# Designing a minibinder against a Ruegeria lysine-acyltransferase

Target, a toxin-activating lysine-acyltransferase from Ruegeria (possibly one domain of it): MVTWVEKKMTVMQNMNQHRDGEITAYSSNEGPSLISGSNSNAAGKYGENERFKCQQIGEICLVLSRSPHYARMPLRHLGERFLFPMSIGQGRIFKDRNGKPFGILSYAWLSDELSEKMRHQGPFELRPEDWNSGSNLWFMEFAAPYGGTRKMTRVMHDFVRDTFPDVQFVLAHRVKNQGRDIRVAKFHIIRN

Starting binder, 64 residues: MVEELIQEGFAVVYELAESGKDYTKDIYGLLDFMAEISESKKLTDEEKVEALRNLIKEYREKLN

Co-folded model of the target and the binder:
């Protein structure tokens, strides 16, 4: 896991350098990005950057510690499903009013081709370049073990509504029938 | 069960990260060992549980 996490971070850094930073234009945050930016820039020291990454890992792990579903996930996927999306601005840690993490989300902007594949073949692992390949918004991983379904649906809806003004709906897989069925759900964003 | 100990290990990762001390290497080490144990093809479930318990105990003692 640590070796995989380190390798994944290196691949991401190389991809960002090659792309000149034009990816993730749709991840504009309207909140105080200085706080997030200050944490990510942590005075420019390598050791401080690694501590910021470890703080994010810890917050993710806190939420996962309450999720039996993610306790069954092979740990090698932690990097691919949470840490990489966070590193490209396509992840969100939801915190309560005391600053305590209660939910995590990773999302992808898929091409039409990948979105159709995701709809018809069920969940599959994305390559790094797939995460920002088009305009179809998909929720890839979501963990919110502390809240009720209705409250968490509201939190996720409001996040998309407030963050992505042009998005009309979000796609996701839903597990039905105690894990026997996986269906595609379409969540419409309500704007009044 | 192995799943419960993985959940406990995740909680310890968070405690290390929030401790105020630089546990960067310990956090990576704990996650690596958890993955190695839980995904081992050589260990029985009983052996995985024992190894995970010992691992978690070791890392918790750092938080004293």
């Amino acid at each position: 896991m640590v070796t995989w996490v380190e390798k994944k971070m290196t691949v991401m850094q190389n991809m960002n350098q090659h792309r000149d930073g034009e990816i993730t234009a749709y991840s504009s945050n309207e909140g105080p990005s200085l706080i997030s930016g200050s944490n990510s820039n942590a005075a420019g020291k390598y050791g401080e950057n690694e501590r910021f990454k470890c703080q994010q890992i810890g917050e993710i792990c806190l939420v996962l510690s309450r999720s039996p579903h993610y306790a069954r996930m092979p740990l090698r996927h932690l990097g691919e499903r949470f840490l990489f999306p966070m590193s490209i601005g396509q992840g969100r840690i939801f915190k309560d009013r005391n600053g305590k993490p209660f939910g995590i989300l990773s999302y992808a902007w898929l091409s039409d081709e990948l979105s159709e594949k995701m709809r018809h073949q069920g969940p599959f692992e994305l390559r790094p370049e797939d995460w920002n390949s088009g305009s179809n918004l998909w929720f890839m991983e979501f963990a919110a073990p502390y809240g009720g379904t209705r409250k968490m649906t509201r939190v996720m809806h409001d996040f998309v509504r407030d963050t992505f003004p042009d998005v009309q709906f979000v796609l996701a897989h839903r597990v039905k029938n105690q894990g026997r069925d996986i269906r595609v759900a379409k969540f419409h964003i309500i704007r009044n | 069960m192995v799943e419960e100990l993985i959940q406990e290990g995740f909680a310890v990762v968070y405690e290390l990260a929030e401790s105020g001390k630089d546990y960067t290497k310990d956090i990576y080490g704990l996650l690596d060992f958890m993955a190695e144990i839980s995904e081992s093809k050589k260990l029985t479930d009983e052996e995985k549980v024992e190894a995970l318990r010992n691992l978690i105990k070791e890392y918790r003692e750092k938080l004293n």

The site is mostly helical and runs from the target's Glu50 to Leu78, with nonpolar residues such as Cys54, Cys61 and Leu75 lying among charged ones. The binder meets it with its first two helices. All structures and outcomes here are computed at the modelled interface, not measured. Each candidate is compared with the baseline, the best design up to that point.

## Ala17→Gln + Ser38→Leu

Q: What happens when a small residue grows on each of the binder's first two helices?

A: Predicted binding is much weaker, and the baseline stays. Ala17 only grazes the target's Cys54, Gln55 and Gly58, as Ser38 does its Leu75. The candidate cannot be placed reliably, so its contacts are unknown. Either larger side chain may crowd the interface.

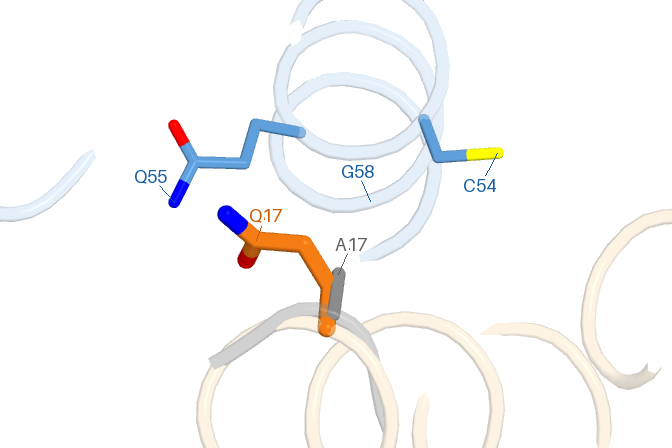
Ala17→Gln overlaid on the earlier pose near the target's Cys54, Gln55 and Gly58, with the old side chain gray, the new one orange and target residues blue. Each close-up shows one of several predicted models, with close polar atoms joined by dashes; the discussion ignores those that don't recur across predictions.

## Gln7→Lys

Q: How does a positive charge fare at this helix 1 position?

A: It weakens predicted binding and is dropped. Gln7 rests against the target's Ser65 and Ala71 and hydrogen-bonds to the Ser65 backbone. Lysine keeps both neighbors but loses the bond as the binder moves. Its charge may suit this patch poorly, with the target's Arg66 nearby.

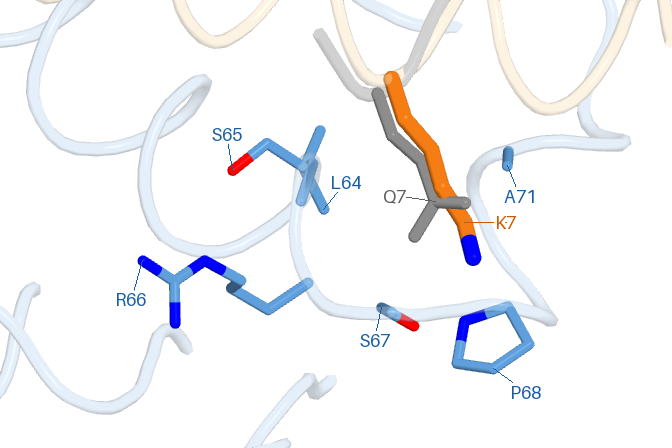
Gln7→Lys beside the target's Ser65, Arg66 and Ala71.

## Tyr14→Val + Tyr28→His

Q: What follows from replacing a tyrosine on each of helices 1 and 2?

A: The candidate is predicted to bind far more weakly and is discarded. Tyr14 covers the target's Gly58, Glu59 and Leu62, while Tyr28 lies against its Val2, Cys54 and Ile57 and hydrogen-bonds to Glu50. No dependable complex emerges. Smaller side chains probably cover less surface, though the two effects cannot be separated.

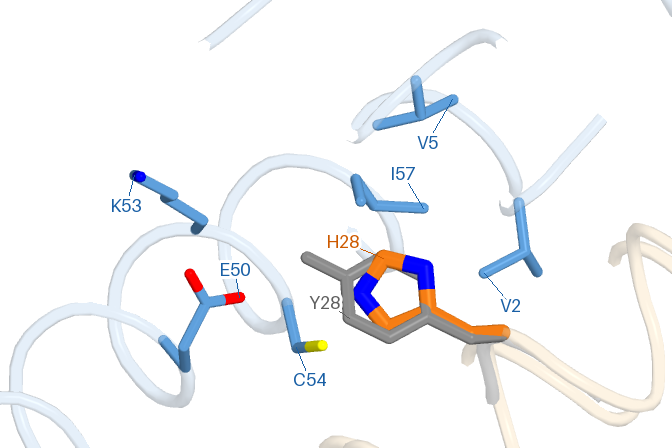
Tyr28→His overlaid on the earlier pose near the target's Glu50, Cys54 and Ile57.

## Ala11→Ser

Q: Does adding a hydroxyl here on helix 1 matter?

A: Predicted binding is essentially unchanged, so alanine stays. Both residues just brush the target's Ser65, although the binder sits a little differently. This marginal position seems to accept either small side chain.

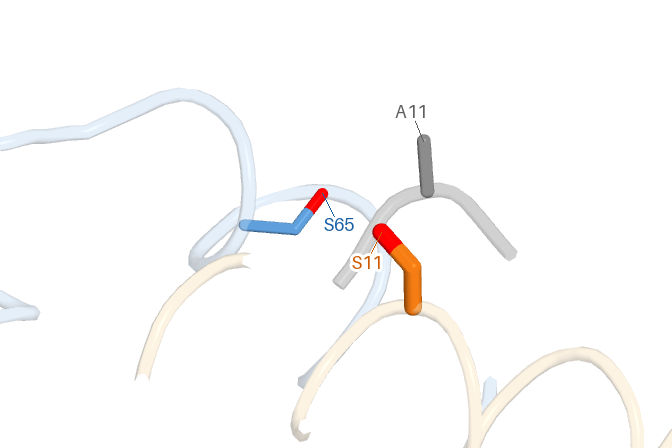
Ala11→Ser beside the target's Ser65.

## Asp32→Asn + Glu39→Asp

Q: What comes of neutralizing one helix 2 acid and shortening another?

A: Predicted binding is stronger, and this pair becomes the baseline. Asp32 lies against the target's Val2, whereas Asn32 only skims its Ile23. Like the glutamate, Asp39 touches the target's Pro74 and hydrogen-bonds to the backbone of Leu75 and Arg76. It gives up the Arg76 salt bridge but adds contact with Leu75.

The binder repositions, and its Leu31 loosens from the target's Leu78. A shorter acid may fit this backbone more snugly, but neither substitution can take the credit alone.

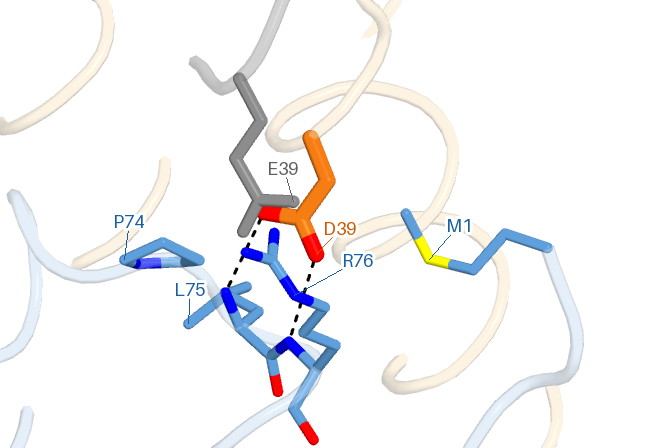
Glu39→Asp beside the target's Pro74, Leu75 and Arg76.

## Gln7→Asn + Leu31→Gly

Q: How does the binder respond to a shorter amide on helix 1 and a glycine in helix 2?

A: Predicted binding drops sharply, and neither substitution is kept. Gln7 contacts the target's Ser65 and Ala71, while Leu31 lightly meets its Ile57, Cys61 and Leu78. The candidate's placement is too uncertain to read. Asparagine may fall short of the target, and glycine may destabilize the helix.

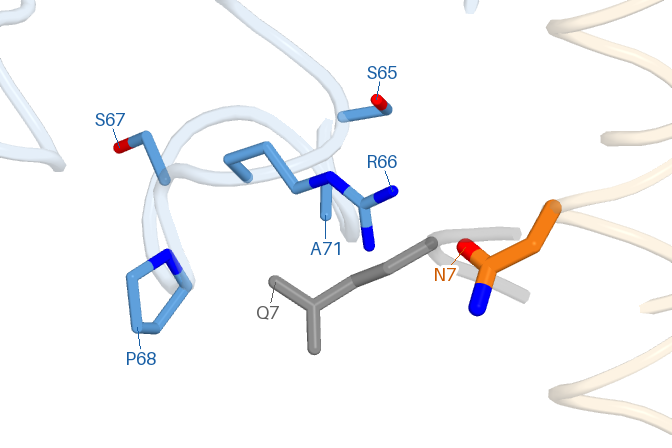
Gln7→Asn near the target's Ser65, Pro68 and Ala71.

## Tyr28→Val

Q: Can a small branched side chain stand in for this helix 2 ring?

A: Much weaker binding is predicted, so tyrosine remains. The ring lies across the target's Cys54 and Ile57. Valine loses both and only grazes the target's Ile35 in an altered pose. Nonpolar character apparently does not suffice without reach.

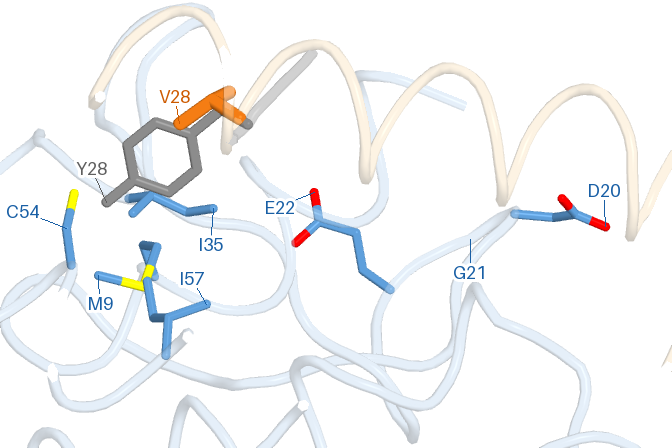
Tyr28→Val with the target's Ile35, Cys54 and Ile57.

## Phe10→Leu + Lys25→Ser

Q: What is the effect of leucine on helix 1 together with serine on helix 2?

A: Predicted binding is far weaker, and the baseline holds. Phe10 nestles among the target's Cys61, Leu64, Ser65 and Leu75, and leucine no longer reaches Leu75. Position 25 has no lasting target contact either way, which makes the lost ring the likelier cause.

As the binder resettles, its Leu31 meets the target's Ile35 and its Asp39 forms a salt bridge with the target's Arg76. These gains evidently do not compensate.

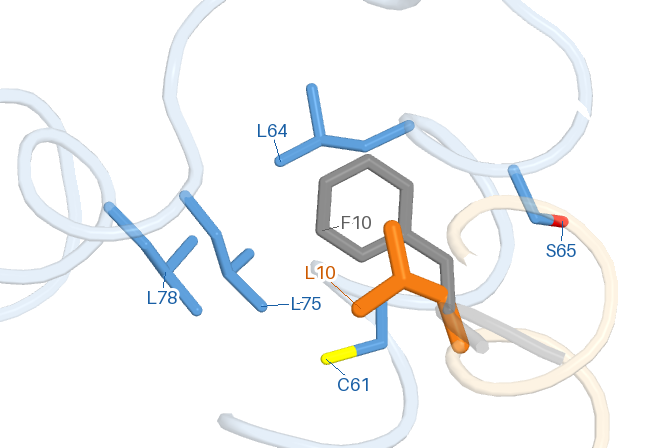
Phe10→Leu among the target's Cys61, Leu64, Ser65 and Leu75.

## Ile6→His

Q: How does a polar ring do early in helix 1?

A: It causes a large loss of predicted binding and is rejected. Ile6 sits against the target's Ala71 and Leu75. Histidine keeps Leu75 and hydrogen-bonds to the Ala71 backbone, but the binder moves and its Asp39 parts from the target's Pro74. The new bond seems a poor trade for a close nonpolar fit.

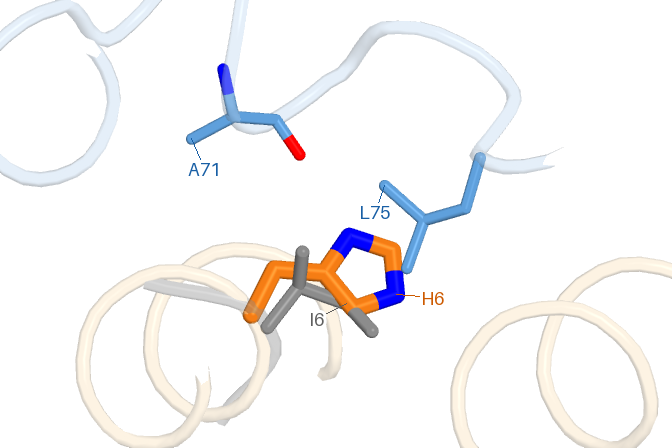
Ile6→His beside the target's Ala71 and Leu75, with the old binder overlaid on the new pose.

## Val13→Ile

Q: What does one extra carbon do at this helix 1 position?

A: Predicted binding weakens, so valine stays. Both side chains touch the target's Cys61, and the contacts do not explain the loss. The binder's changed placement could reflect a shortage of room.

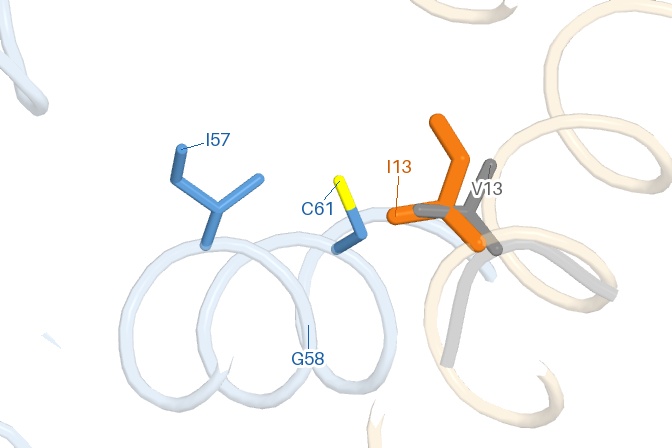
Val13→Ile near the target's Ile57, Gly58 and Cys61.

## Gln7→Met

Q: What happens when this helix 1 amide becomes a flexible nonpolar chain?

A: The candidate has stronger predicted binding and becomes the baseline. Methionine gives up the hydrogen bond to the target's Ser65, but keeps contact with Ser65 and Ala71 and extends over Arg66, Ser67 and Pro68. In the adjusted pose, the binder's Phe10 reaches the target's Leu78 and its Ala35 meets the target's Trp4.

Lysine also loses that hydrogen bond and fares worse than glutamine, which suggests that broad, uncharged contact matters more here than the bond.

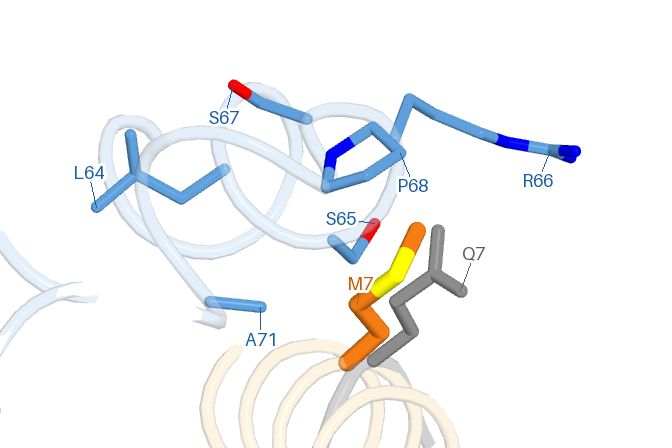
Gln7→Met along the target's Ser65, Arg66, Ser67, Pro68 and Ala71.

## Arg60→Lys

Q: Does exchanging basic residues on helix 3 make a difference?

A: Predicted binding stays about level, and arginine is retained. Neither residue holds a contact with the target, and the charge is preserved.

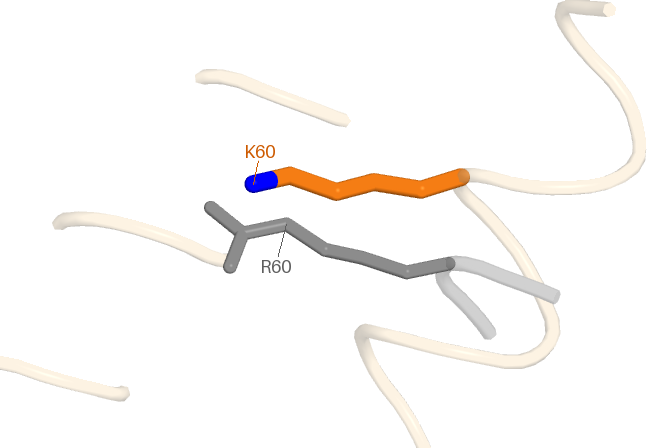
Arg60→Lys, with no target residue close enough to draw.

## Asp26→Ala + Asp39→Ala

Q: What follows when two helix 2 aspartates become alanines?

A: A steep fall in predicted binding rules this candidate out. Position 26 stays clear of the target either way. Asp39 touches the target's Pro74 and Leu75 and hydrogen-bonds to the Leu75 and Arg76 backbone, all of which alanine loses.

The binder slips, separating its Phe10, Ala35 and Ser38 from the target's Leu78, Trp4 and Leu75 respectively, although its Leu31 gains Leu78. Asp39 probably anchors this end of the helix, but an effect from position 26 cannot be excluded.

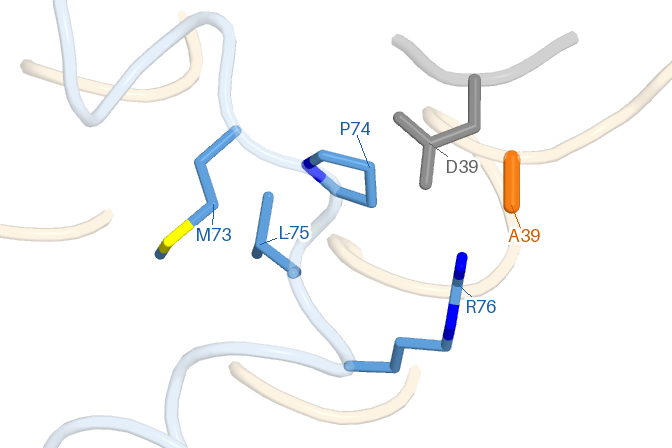
Asp39→Ala beside the target's Pro74, Leu75 and Arg76.

## Tyr28→Lys

Q: How does a long, positive side chain compare with the helix 2 tyrosine?

A: Predicted binding is weaker, and tyrosine stays. In this baseline, Tyr28 lies against the target's Ile35, Cys54 and Ile57 and hydrogen-bonds to Glu50. Lysine forms a salt bridge with Glu50 but loses the nonpolar contacts, and the binder's Met7 releases the target's Ser67. As with valine, the ring's surface appears hard to replace.

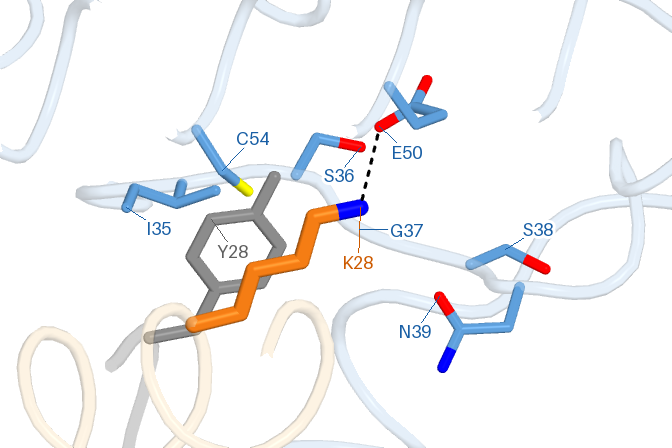
Tyr28→Lys with the target's Ile35, Glu50 and Cys54.

## Leu31→Phe + Glu58→Arg

Q: What results from a ring on helix 2 plus a charge reversal on helix 3?

A: Together they weaken predicted binding and are not adopted. Leu31 rests on the target's Trp4, whereas phenylalanine meets its Cys61. The binder shifts, and its Ala35 and Ser38 leave the target's Trp4 and Leu75. Position 58 engages the target in neither form, so the ring's bulk is the more plausible cause.

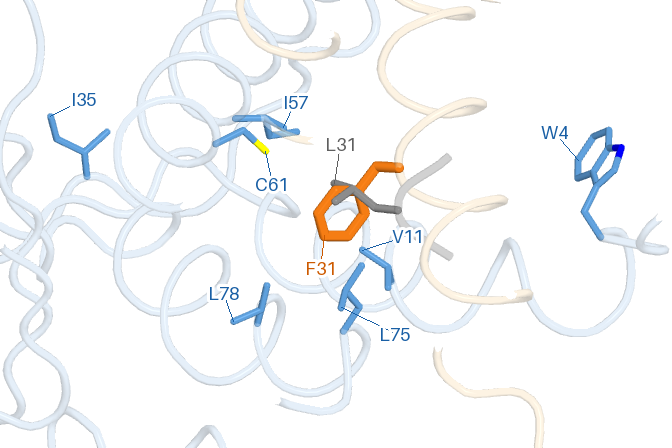
Leu31→Phe among the target's Trp4, Ile57, Cys61 and Leu78.

## Phe33→Lys + Tyr59→Asn

Q: What if aromatic residues on helices 2 and 3 become lysine and asparagine?

A: There is little change in predicted binding, and the baseline stands. Neither position has a persistent target contact before or after. The binder's Ala35 and Asp39 lose touch with the target's Trp4 and Leu75 respectively, at no evident cost.

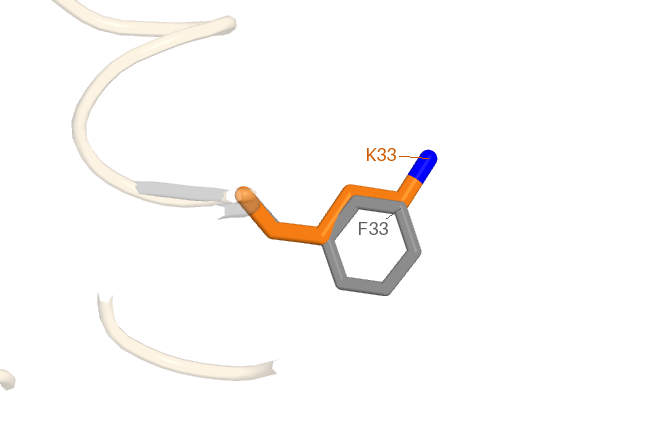
Phe33→Lys with the old binder overlaid on the new pose and no target residue near enough to draw.

## The resulting design

The best design carries Gln7→Met + Asp32→Asn + Glu39→Asp. Its predicted binding is much stronger than the starting binder's, and its interface is modelled with confidence.

Final binder: MVEELIMEGFAVVYELAESGKDYTKDIYGLLNFMAEISDSKKLTDEEKVEALRNLIKEYREKLN

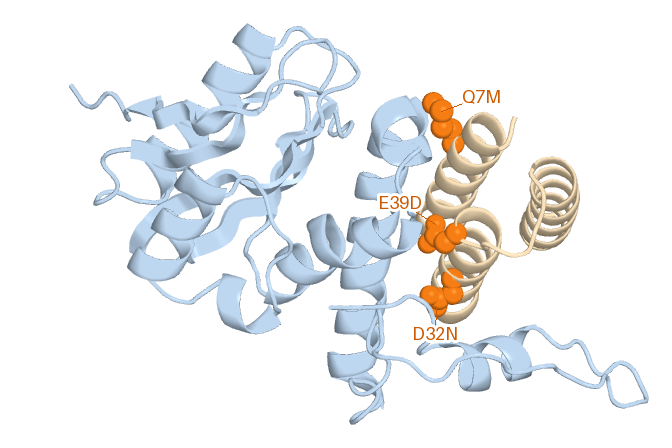
The final complex, with the target pale blue, the binder pale orange and the side chains that differ from the start shown as orange spheres.

## What this target wants

On binder helix 1, the predictions favor nonpolar side chains of well-matched size. Ile6 covers the target's Ala71 and Leu75, Met7 spans its Ser65 to Pro68, and compact Val13 meets its Cys61. Phe10 sits among the target's Cys61, Leu64, Ser65 and Leu78, and Tyr14 covers its Gly58 and Leu62, though both rings are tested only in paired substitutions.

On helix 2, they favor Tyr28, whose ring covers the target's Ile35, Cys54 and Ile57 while its hydroxyl can reach Glu50. They also favor Asp39 against the backbone of the target's Leu75 and Arg76, a gain seen together with Asn32. Leucine remains the safest choice at binder position 31.

The predictions argue against shrinking the interface rings, adding bulk at position 13 or at 17 and 38 together, and placing a positive charge at 7. A new hydrogen bond or salt bridge does not appear to repay lost nonpolar contact, and substitutions confined to positions away from the target bring no predicted gain.